Reading a tryptophan-rich groove with a nanobody

Some protein surfaces ask a binder to solve two problems at once. This target, a DUF4287 domain-containing protein from the Terrabacteria group (perhaps only one domain of it), is one of them. Its helices expose a greasy patch built from Trp24, Trp57, Trp68, Ala61 and Ala64. Around that patch the chemistry turns polar: Arg49 and Arg65 bring positive charge, His41, Thr42 and Gln60 offer hydrogen bonds, and the tail carries the acids Glu76 and Asp78. Alongside runs a short strand, Ser7 to Ser10, whose backbone can pair with a binder's own. A good partner has to bury the grease without stranding charge, and meet the strand without losing its grip on the helices.

The structures and the verdicts on binding are all computed predictions, with no experiment behind them.

The target sequence: MAKSKAGSRSIKEETVKAKTGKGWDEWFSILDQWDVKEQGHTKTAAYLRSQYALSPWWSQAVTARYEWEHGLKQAESD

The binder is a nanobody of 124 residues, numbered straight along its chain rather than by an antibody scheme. In the starting model, its third loop (CDR3) does much of the work. Leu110 sits among Ile11, Trp24, Ala61 and Arg65 of the target, and the backbones of Leu110, Glu112 and Trp114 pair with the target's strand region. CDR1 and CDR2 cover Trp57, Gln60 and the polar rim. Each variant below changes one residue of the incumbent, the best design so far, which at first is this one.

The starting binder: QVQLVESGGGLVQTGDSLRLSCAASGRTSGIVIMGWFRQAPGKERELVAAIPLSNGETYYADFAKGRFTISRDNAKNMLYLRMSSLKPEDTAVYYCAAIRLTRTGGTVKLEEYWGQGTQVTVSS

True or false: with Gly35→Leu, the binder is no longer predicted to bind the target as well as the incumbent. Gly35 is in CDR1 and has only a marginal contact with the target's Trp57. True, and by a large margin: predicted binding is far weaker, so Gly35 stays. The new leucine packs against Gln60, but the whole pose shifts. Binder residue Ile33 trades Trp57 for Ala64, Pro52 moves from Gln60 to His41, and Asn55 loses its hydrogen bond to Thr42. Probably there is no room for a bulky side chain here, and the binder has to reseat itself.

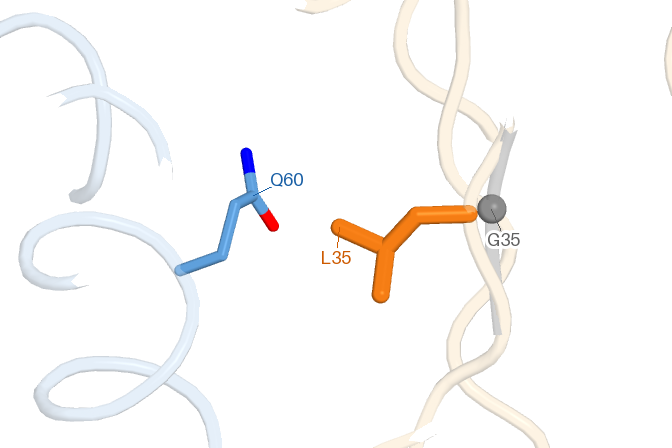
Gly35→Leu beside the target's Gln60, with the old side chain in gray, the new one in orange and the target in blue; the old binder is laid onto the new pose. Throughout, dashed lines are the polar contacts of just the one model drawn; some don't hold up in repeat predictions, and the text doesn't count them.

True or false: relative to the incumbent, Glu111→Gln is predicted to favor binding. Glu111, in CDR3, lightly touches the target's Arg9, Ser10 and Ile11. False; predicted binding is about the same, and the glutamate is kept. Glutamine has a similar size but no charge, and it makes similarly light contacts with Ser8, Arg9 and Ser10. Elsewhere, the binder's Ser54 gains a hydrogen bond to His41. With contacts this slight on either side of the change, a small effect is unsurprising.

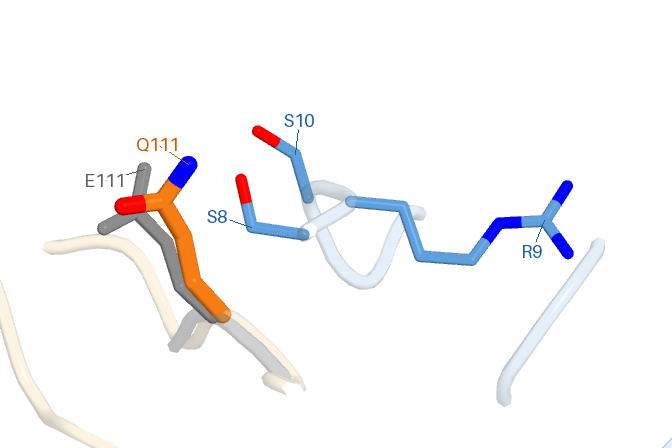
Glu111→Gln near Ser8, Arg9 and Ser10 of the target.

Does Thr102→Ile hurt the binder's predicted binding? Thr102 lies in CDR3, close to the acidic tail, and just grazes Glu76. No, binding is essentially unchanged in the prediction, and the incumbent stands. Isoleucine now packs against Asp78. A greasy side chain gains more surface but finds an acid rather than a greasy partner, which may be why the extra contact brings no benefit.

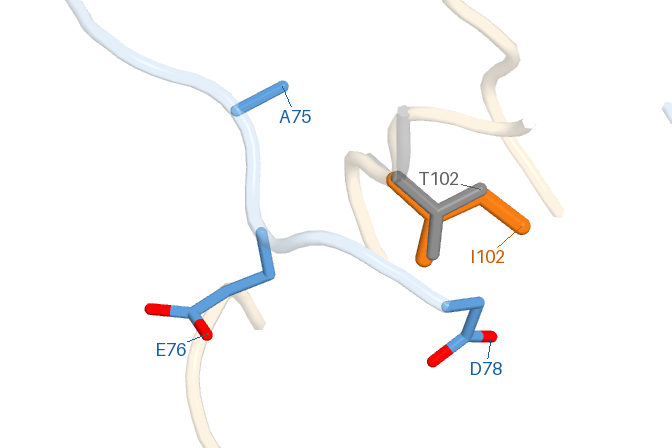
Thr102→Ile near Ala75, Glu76 and Asp78 of the target.

How does the Ser29→Ala variant compare with the incumbent? Ser29, in CDR1, packs against the target's Glu76 and hydrogen-bonds to it. The variant is predicted to bind about as well, and the serine is retained. Alanine keeps the packing but cannot make the hydrogen bond. Its loss seems to cost little, which suggests that this bond contributes little to the predicted interface.

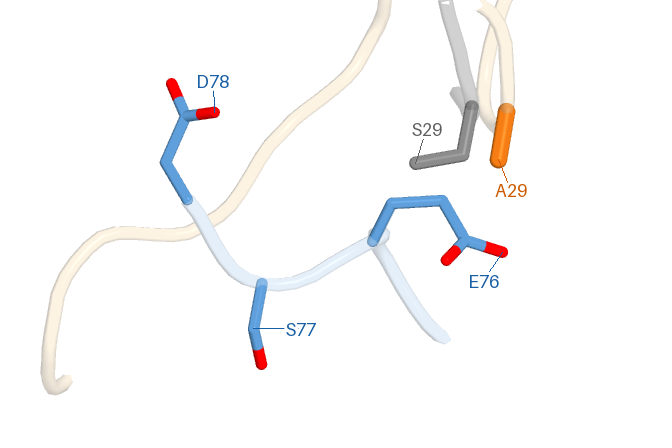
Ser29→Ala near Glu76, Ser77 and Asp78 of the target.

True or false: with Arg103→Leu, the binder is predicted to fall behind the incumbent. Arg103, in CDR3, makes loose contact with the target's Ala75 and Glu76. False; it is expected to bind about equally well, and the arginine remains. Leucine turns to pack on Trp68, a sensible greasy partner. It also gives up a positive charge close to an acid, so the gain and the loss may roughly cancel.

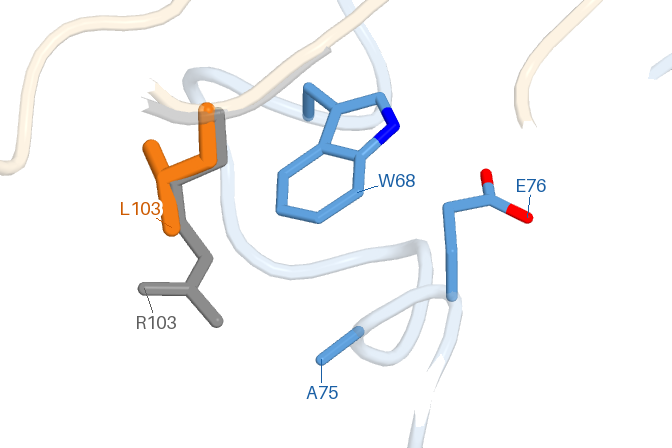
Arg103→Leu near Trp68, Ala75 and Glu76 of the target.

True or false: relative to the incumbent, Ser29→Glu would favor binding in the prediction. This returns to the CDR1 serine that packs on and hydrogen-bonds to Glu76. False; predicted binding is about the same, and Ser29 stays. The glutamate still packs against Glu76, but it places a negative charge near Asp78 as well. One might expect like charges to be penalized. That they are not suggests this edge has only a weak say in the prediction.

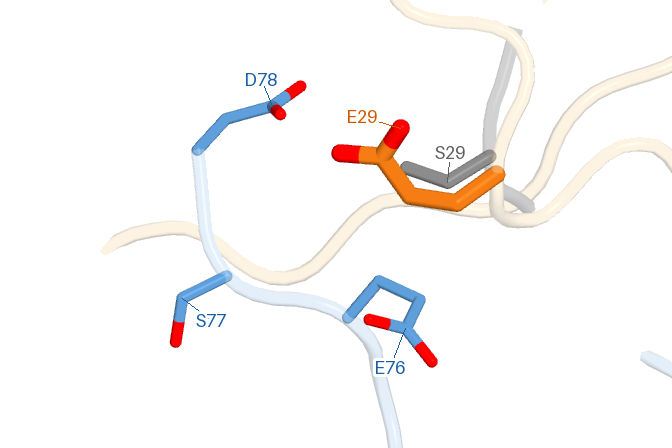
Ser29→Glu near Glu76, Ser77 and Asp78 of the target.

Does Leu101→Trp hurt predicted binding? Leu101 sits in CDR3 and packs against the target's Ala64 and Trp68. No, but it doesn't help either: the two are level, and the leucine is kept. Tryptophan covers more ground, reaching Arg65 and Ala75 as well, and the binder's Glu111 now packs on Arg9. Meanwhile Leu110 loses its contact with Trp24. The larger ring may simply exchange some good contacts for others.

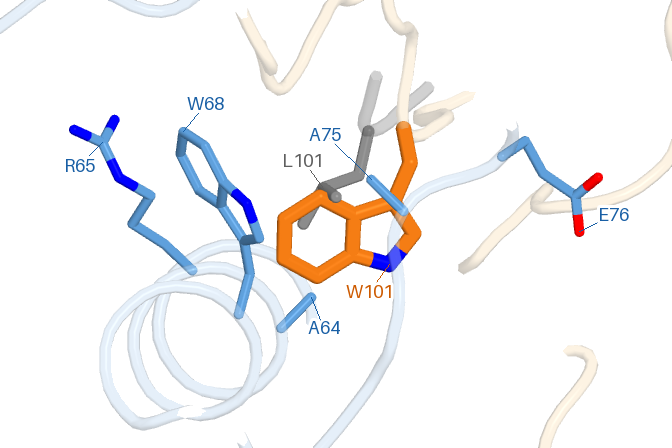
Leu101→Trp near Ala64, Arg65, Trp68, Ala75 and Glu76 of the target.

How is the Met34→Trp variant predicted to bind compared with the incumbent? Met34, in CDR1, has no more than a faint contact with the target's Trp57. It is predicted to bind more tightly, and becomes the new incumbent. Yet the tryptophan touches Trp57 just as faintly as the methionine did. The listed contacts don't account for the improvement, so the reason remains open.

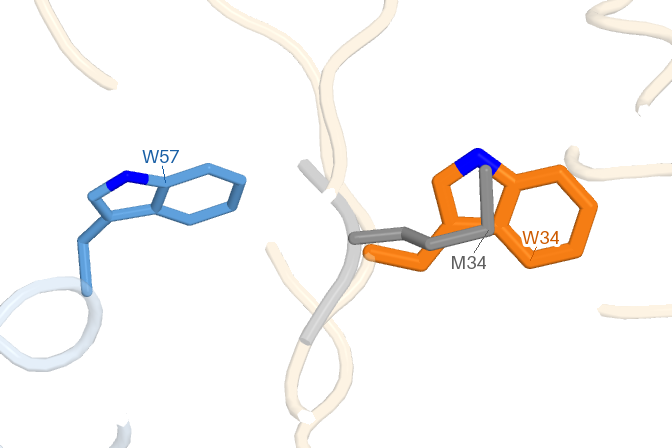
Met34→Trp near Trp57 of the target.

True or false: with Thr102→Arg, the binder is predicted to bind less well than the incumbent, which now carries Trp34. In this model Thr102 packs against the target's Asp78. False; predicted binding is about the same, and the threonine stays. The arginine keeps that packing and adds a salt bridge to Asp78. The opposite charges suit each other, but pairing them at this spot appears to add little.

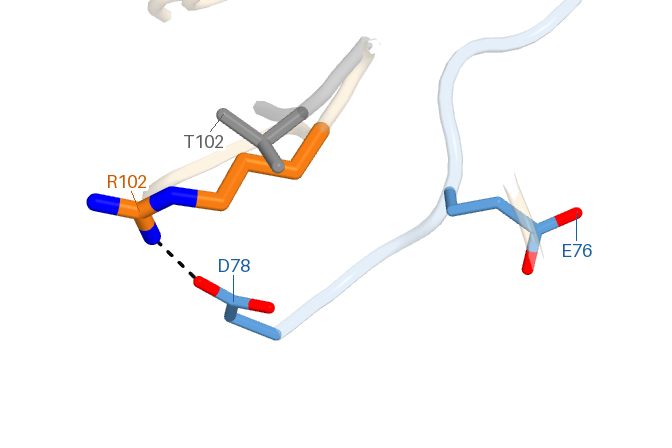
Thr102→Arg near Glu76 and Asp78 of the target.

True or false: relative to the incumbent, Arg27→Pro is predicted to favor binding. Arg27, in CDR1, hydrogen-bonds to the backbone of the target's Ser77 and packs on Asp78. False; the prediction puts them level, and the arginine is kept. Proline has no steady contact with the target at all. Losing both a hydrogen bond and a charge without a visible penalty suggests that Arg27's contacts matter little here.

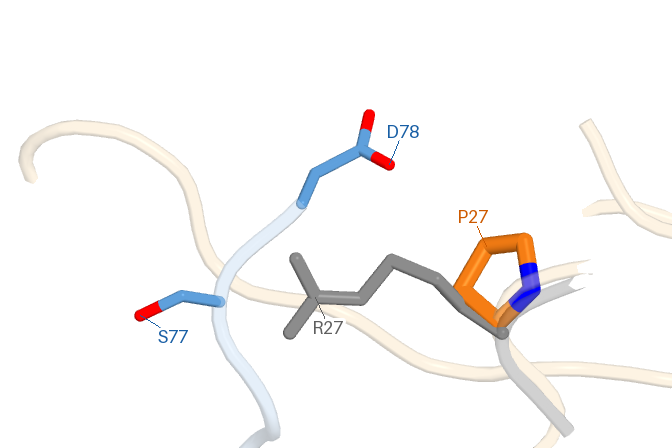
Arg27→Pro near Ser77 and Asp78 of the target.

Does Arg27→His hurt predicted binding? The arginine being replaced is the same one, with its hydrogen bond to Ser77's backbone and its packing on Asp78. No, binding is essentially unchanged in the prediction, and Arg27 remains. Histidine is shorter and only skims Asp78. As with proline, weakening the link to the tail makes no clear difference.

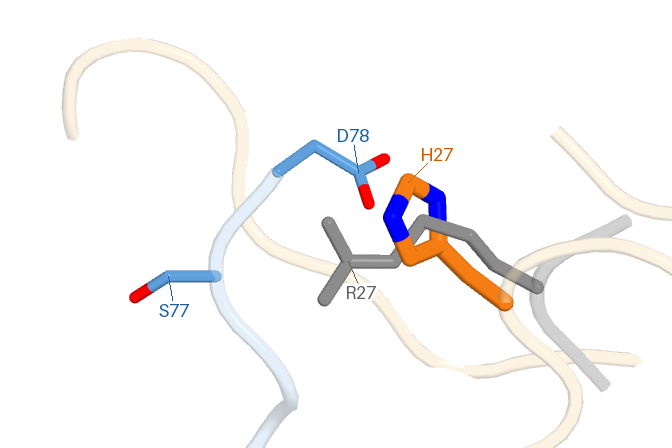
Arg27→His near Ser77 and Asp78 of the target.

How does the Glu111→Thr variant compare with the incumbent? In the current model Glu111 packs on the target's Arg9, but its negative charge also lies near that of Asp78. The variant is predicted to bind better, and Thr111 joins Trp34 in the incumbent. Threonine is smaller and uncharged, and makes only light contact with Ser8, Arg9 and Ile11. Easing the repulsion from Asp78 may help, but it can't be the whole story: glutamine also removes the charge, and it brought no gain when tried before Trp34 was in place.

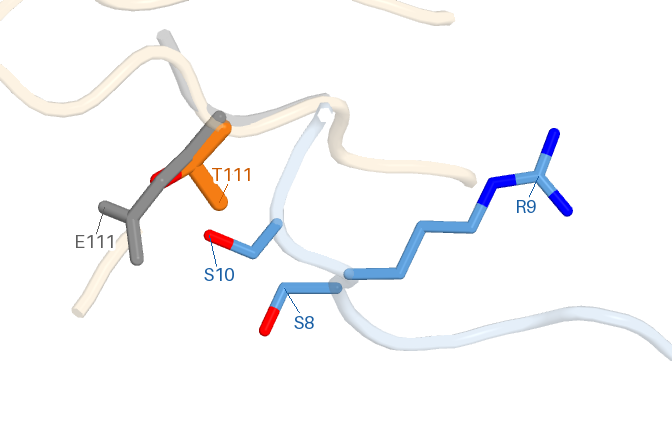
Glu111→Thr near Ser8, Arg9 and Ser10 of the target.

True or false: with Ser29→His, the binder is no longer predicted to bind as well as the incumbent. Ser29 now packs on Glu76 without the hydrogen bond seen in the starting model. False; it is expected to do about equally well, and the serine stays. Histidine keeps the packing and adds a hydrogen bond to the backbone of Ser77. Like the alanine and glutamate before it, it leaves the prediction unmoved, in keeping with a position of little influence.

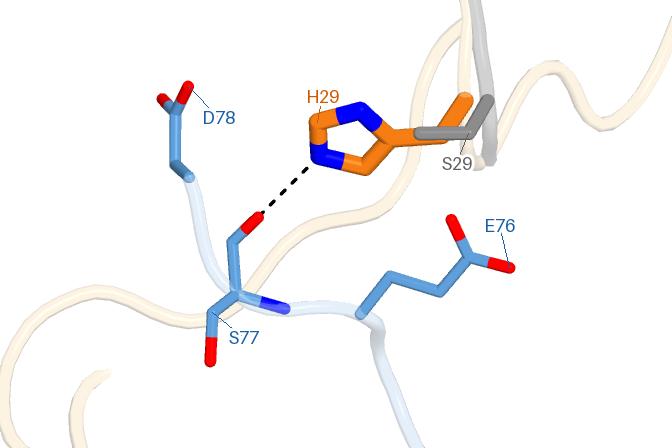
Ser29→His near Glu76, Ser77 and Asp78 of the target.

True or false: relative to the incumbent, Leu101→Ile would favor binding in the prediction. Leu101 packs here on the target's Ala64, Trp68 and Ala75. True; the variant is predicted to bind better, and Ile101 is carried forward with Trp34 and Thr111. Isoleucine holds on to Ala64 and Trp68 but lets go of Ala75. Nearby, the binder's Arg103 gains a hydrogen bond to the backbone of Trp68, while Ser29, Arg100 and Thr102 all lose contacts with the acidic tail. The gain may come from a better fit against the helix, though the contacts alone don't prove it.

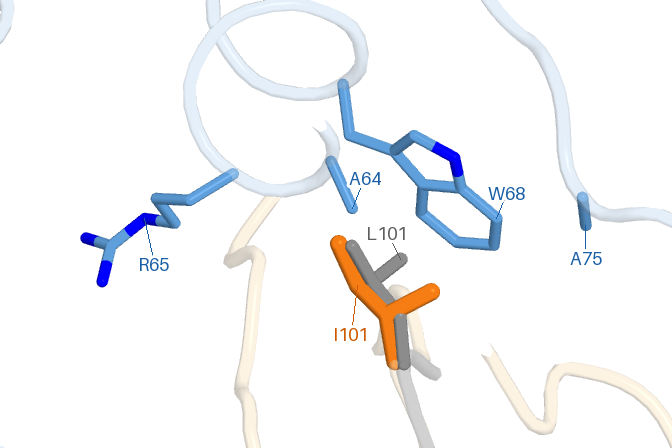
Leu101→Ile near Ala64, Arg65, Trp68 and Ala75 of the target.

Does Leu110→Asp hurt predicted binding? Leu110 is the CDR3 residue packed among Ile11, Trp24, Ala61 and Arg65, with its backbone hydrogen-bonded to that of Ile11. Yes, the variant is predicted to bind less well, and the leucine is kept. Aspartate preserves the backbone pairing and forms a salt bridge with Arg65, but its packing on Trp24 and Ala61 is gone. New contacts elsewhere, including a salt bridge from Arg100 to Asp78, don't make up the difference. Most likely a charged side chain is a poor match for a greasy pocket, even with an arginine at its edge.

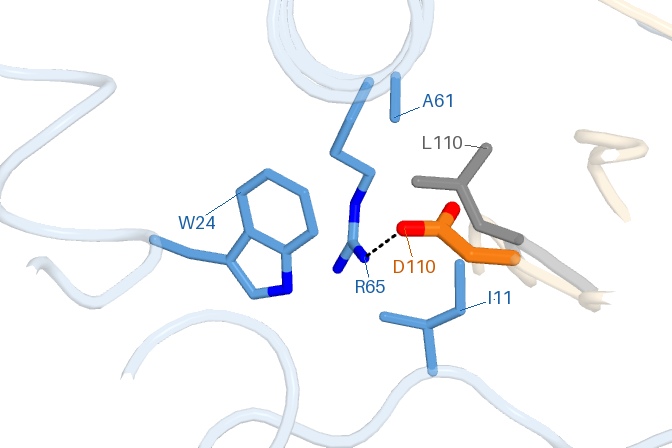
Leu110→Asp near Ile11, Trp24, Ala61 and Arg65 of the target.

How is the Ile33→Val variant predicted to bind compared with the incumbent? Ile33, in CDR1, packs on the target's Trp57 and Gln60. It binds about as well in the prediction, and the isoleucine remains. Valine is slightly smaller but equally greasy, and packs on the same two residues, which fits the lack of change.

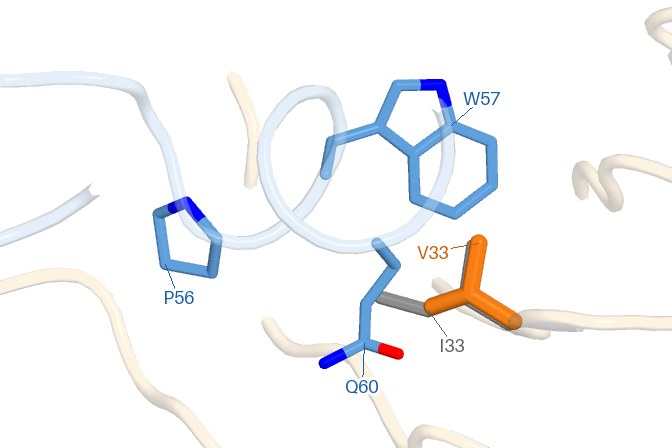
Ile33→Val near Pro56, Trp57 and Gln60 of the target.

The best design is therefore the starting nanobody with three changes: Met34→Trp, Leu101→Ile and Glu111→Thr. It is predicted to bind far better than the start, and its modelled interface is a confident one.

The final binder: QVQLVESGGGLVQTGDSLRLSCAASGRTSGIVIWGWFRQAPGKERELVAAIPLSNGETYYADFAKGRFTISRDNAKNMLYLRMSSLKPEDTAVYYCAAIRITRTGGTVKLTEYWGQGTQVTVSS

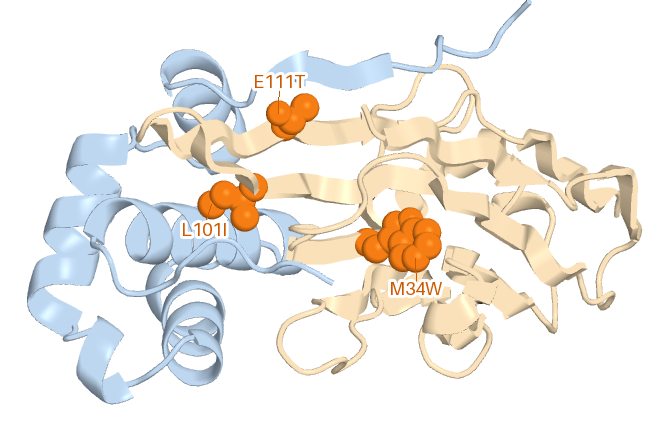
The whole final complex, with the target in pale blue, the binder in pale orange and the side chains that differ from the start as orange spheres.

What does this target want from a binder? Above all, the predictions favor greasy side chains over its tryptophans and alanines. Position 110 calls for something like leucine, deep among Ile11, Trp24 and Ala61; aspartate is worse there despite its salt bridge. Position 101 should also be greasy, to cover Ala64 and Trp68. Isoleucine is favored over leucine, while the much larger tryptophan only matched leucine in the starting background. Position 33 accepts isoleucine or valine against Trp57 and Gln60.

Size matters just as much in CDR1. Position 35 is best left as glycine, since leucine there shifts the whole pose. Next door, position 34 favors tryptophan over methionine, for reasons the contacts don't show. At position 111, small, uncharged threonine beats glutamate, but glutamine's neutral result in an earlier background warns against crediting charge alone.

The final model also relies on contacts that no variant tests directly: the backbone pairing of Leu110, Glu112 and Trp114 with the strand region, Tyr59 against Arg49 and Pro56, and Asn55 with Thr42. Keeping them is prudent, not proven.

The acidic tail is the place to expect least. Changes at positions 27, 29 and 102 gain or lose hydrogen bonds, charge and packing around Glu76, Ser77 and Asp78, yet none clearly moves the prediction. The predictions favor spending effort on the greasy groove first, and avoiding both buried charge and bulk where the binder sits close.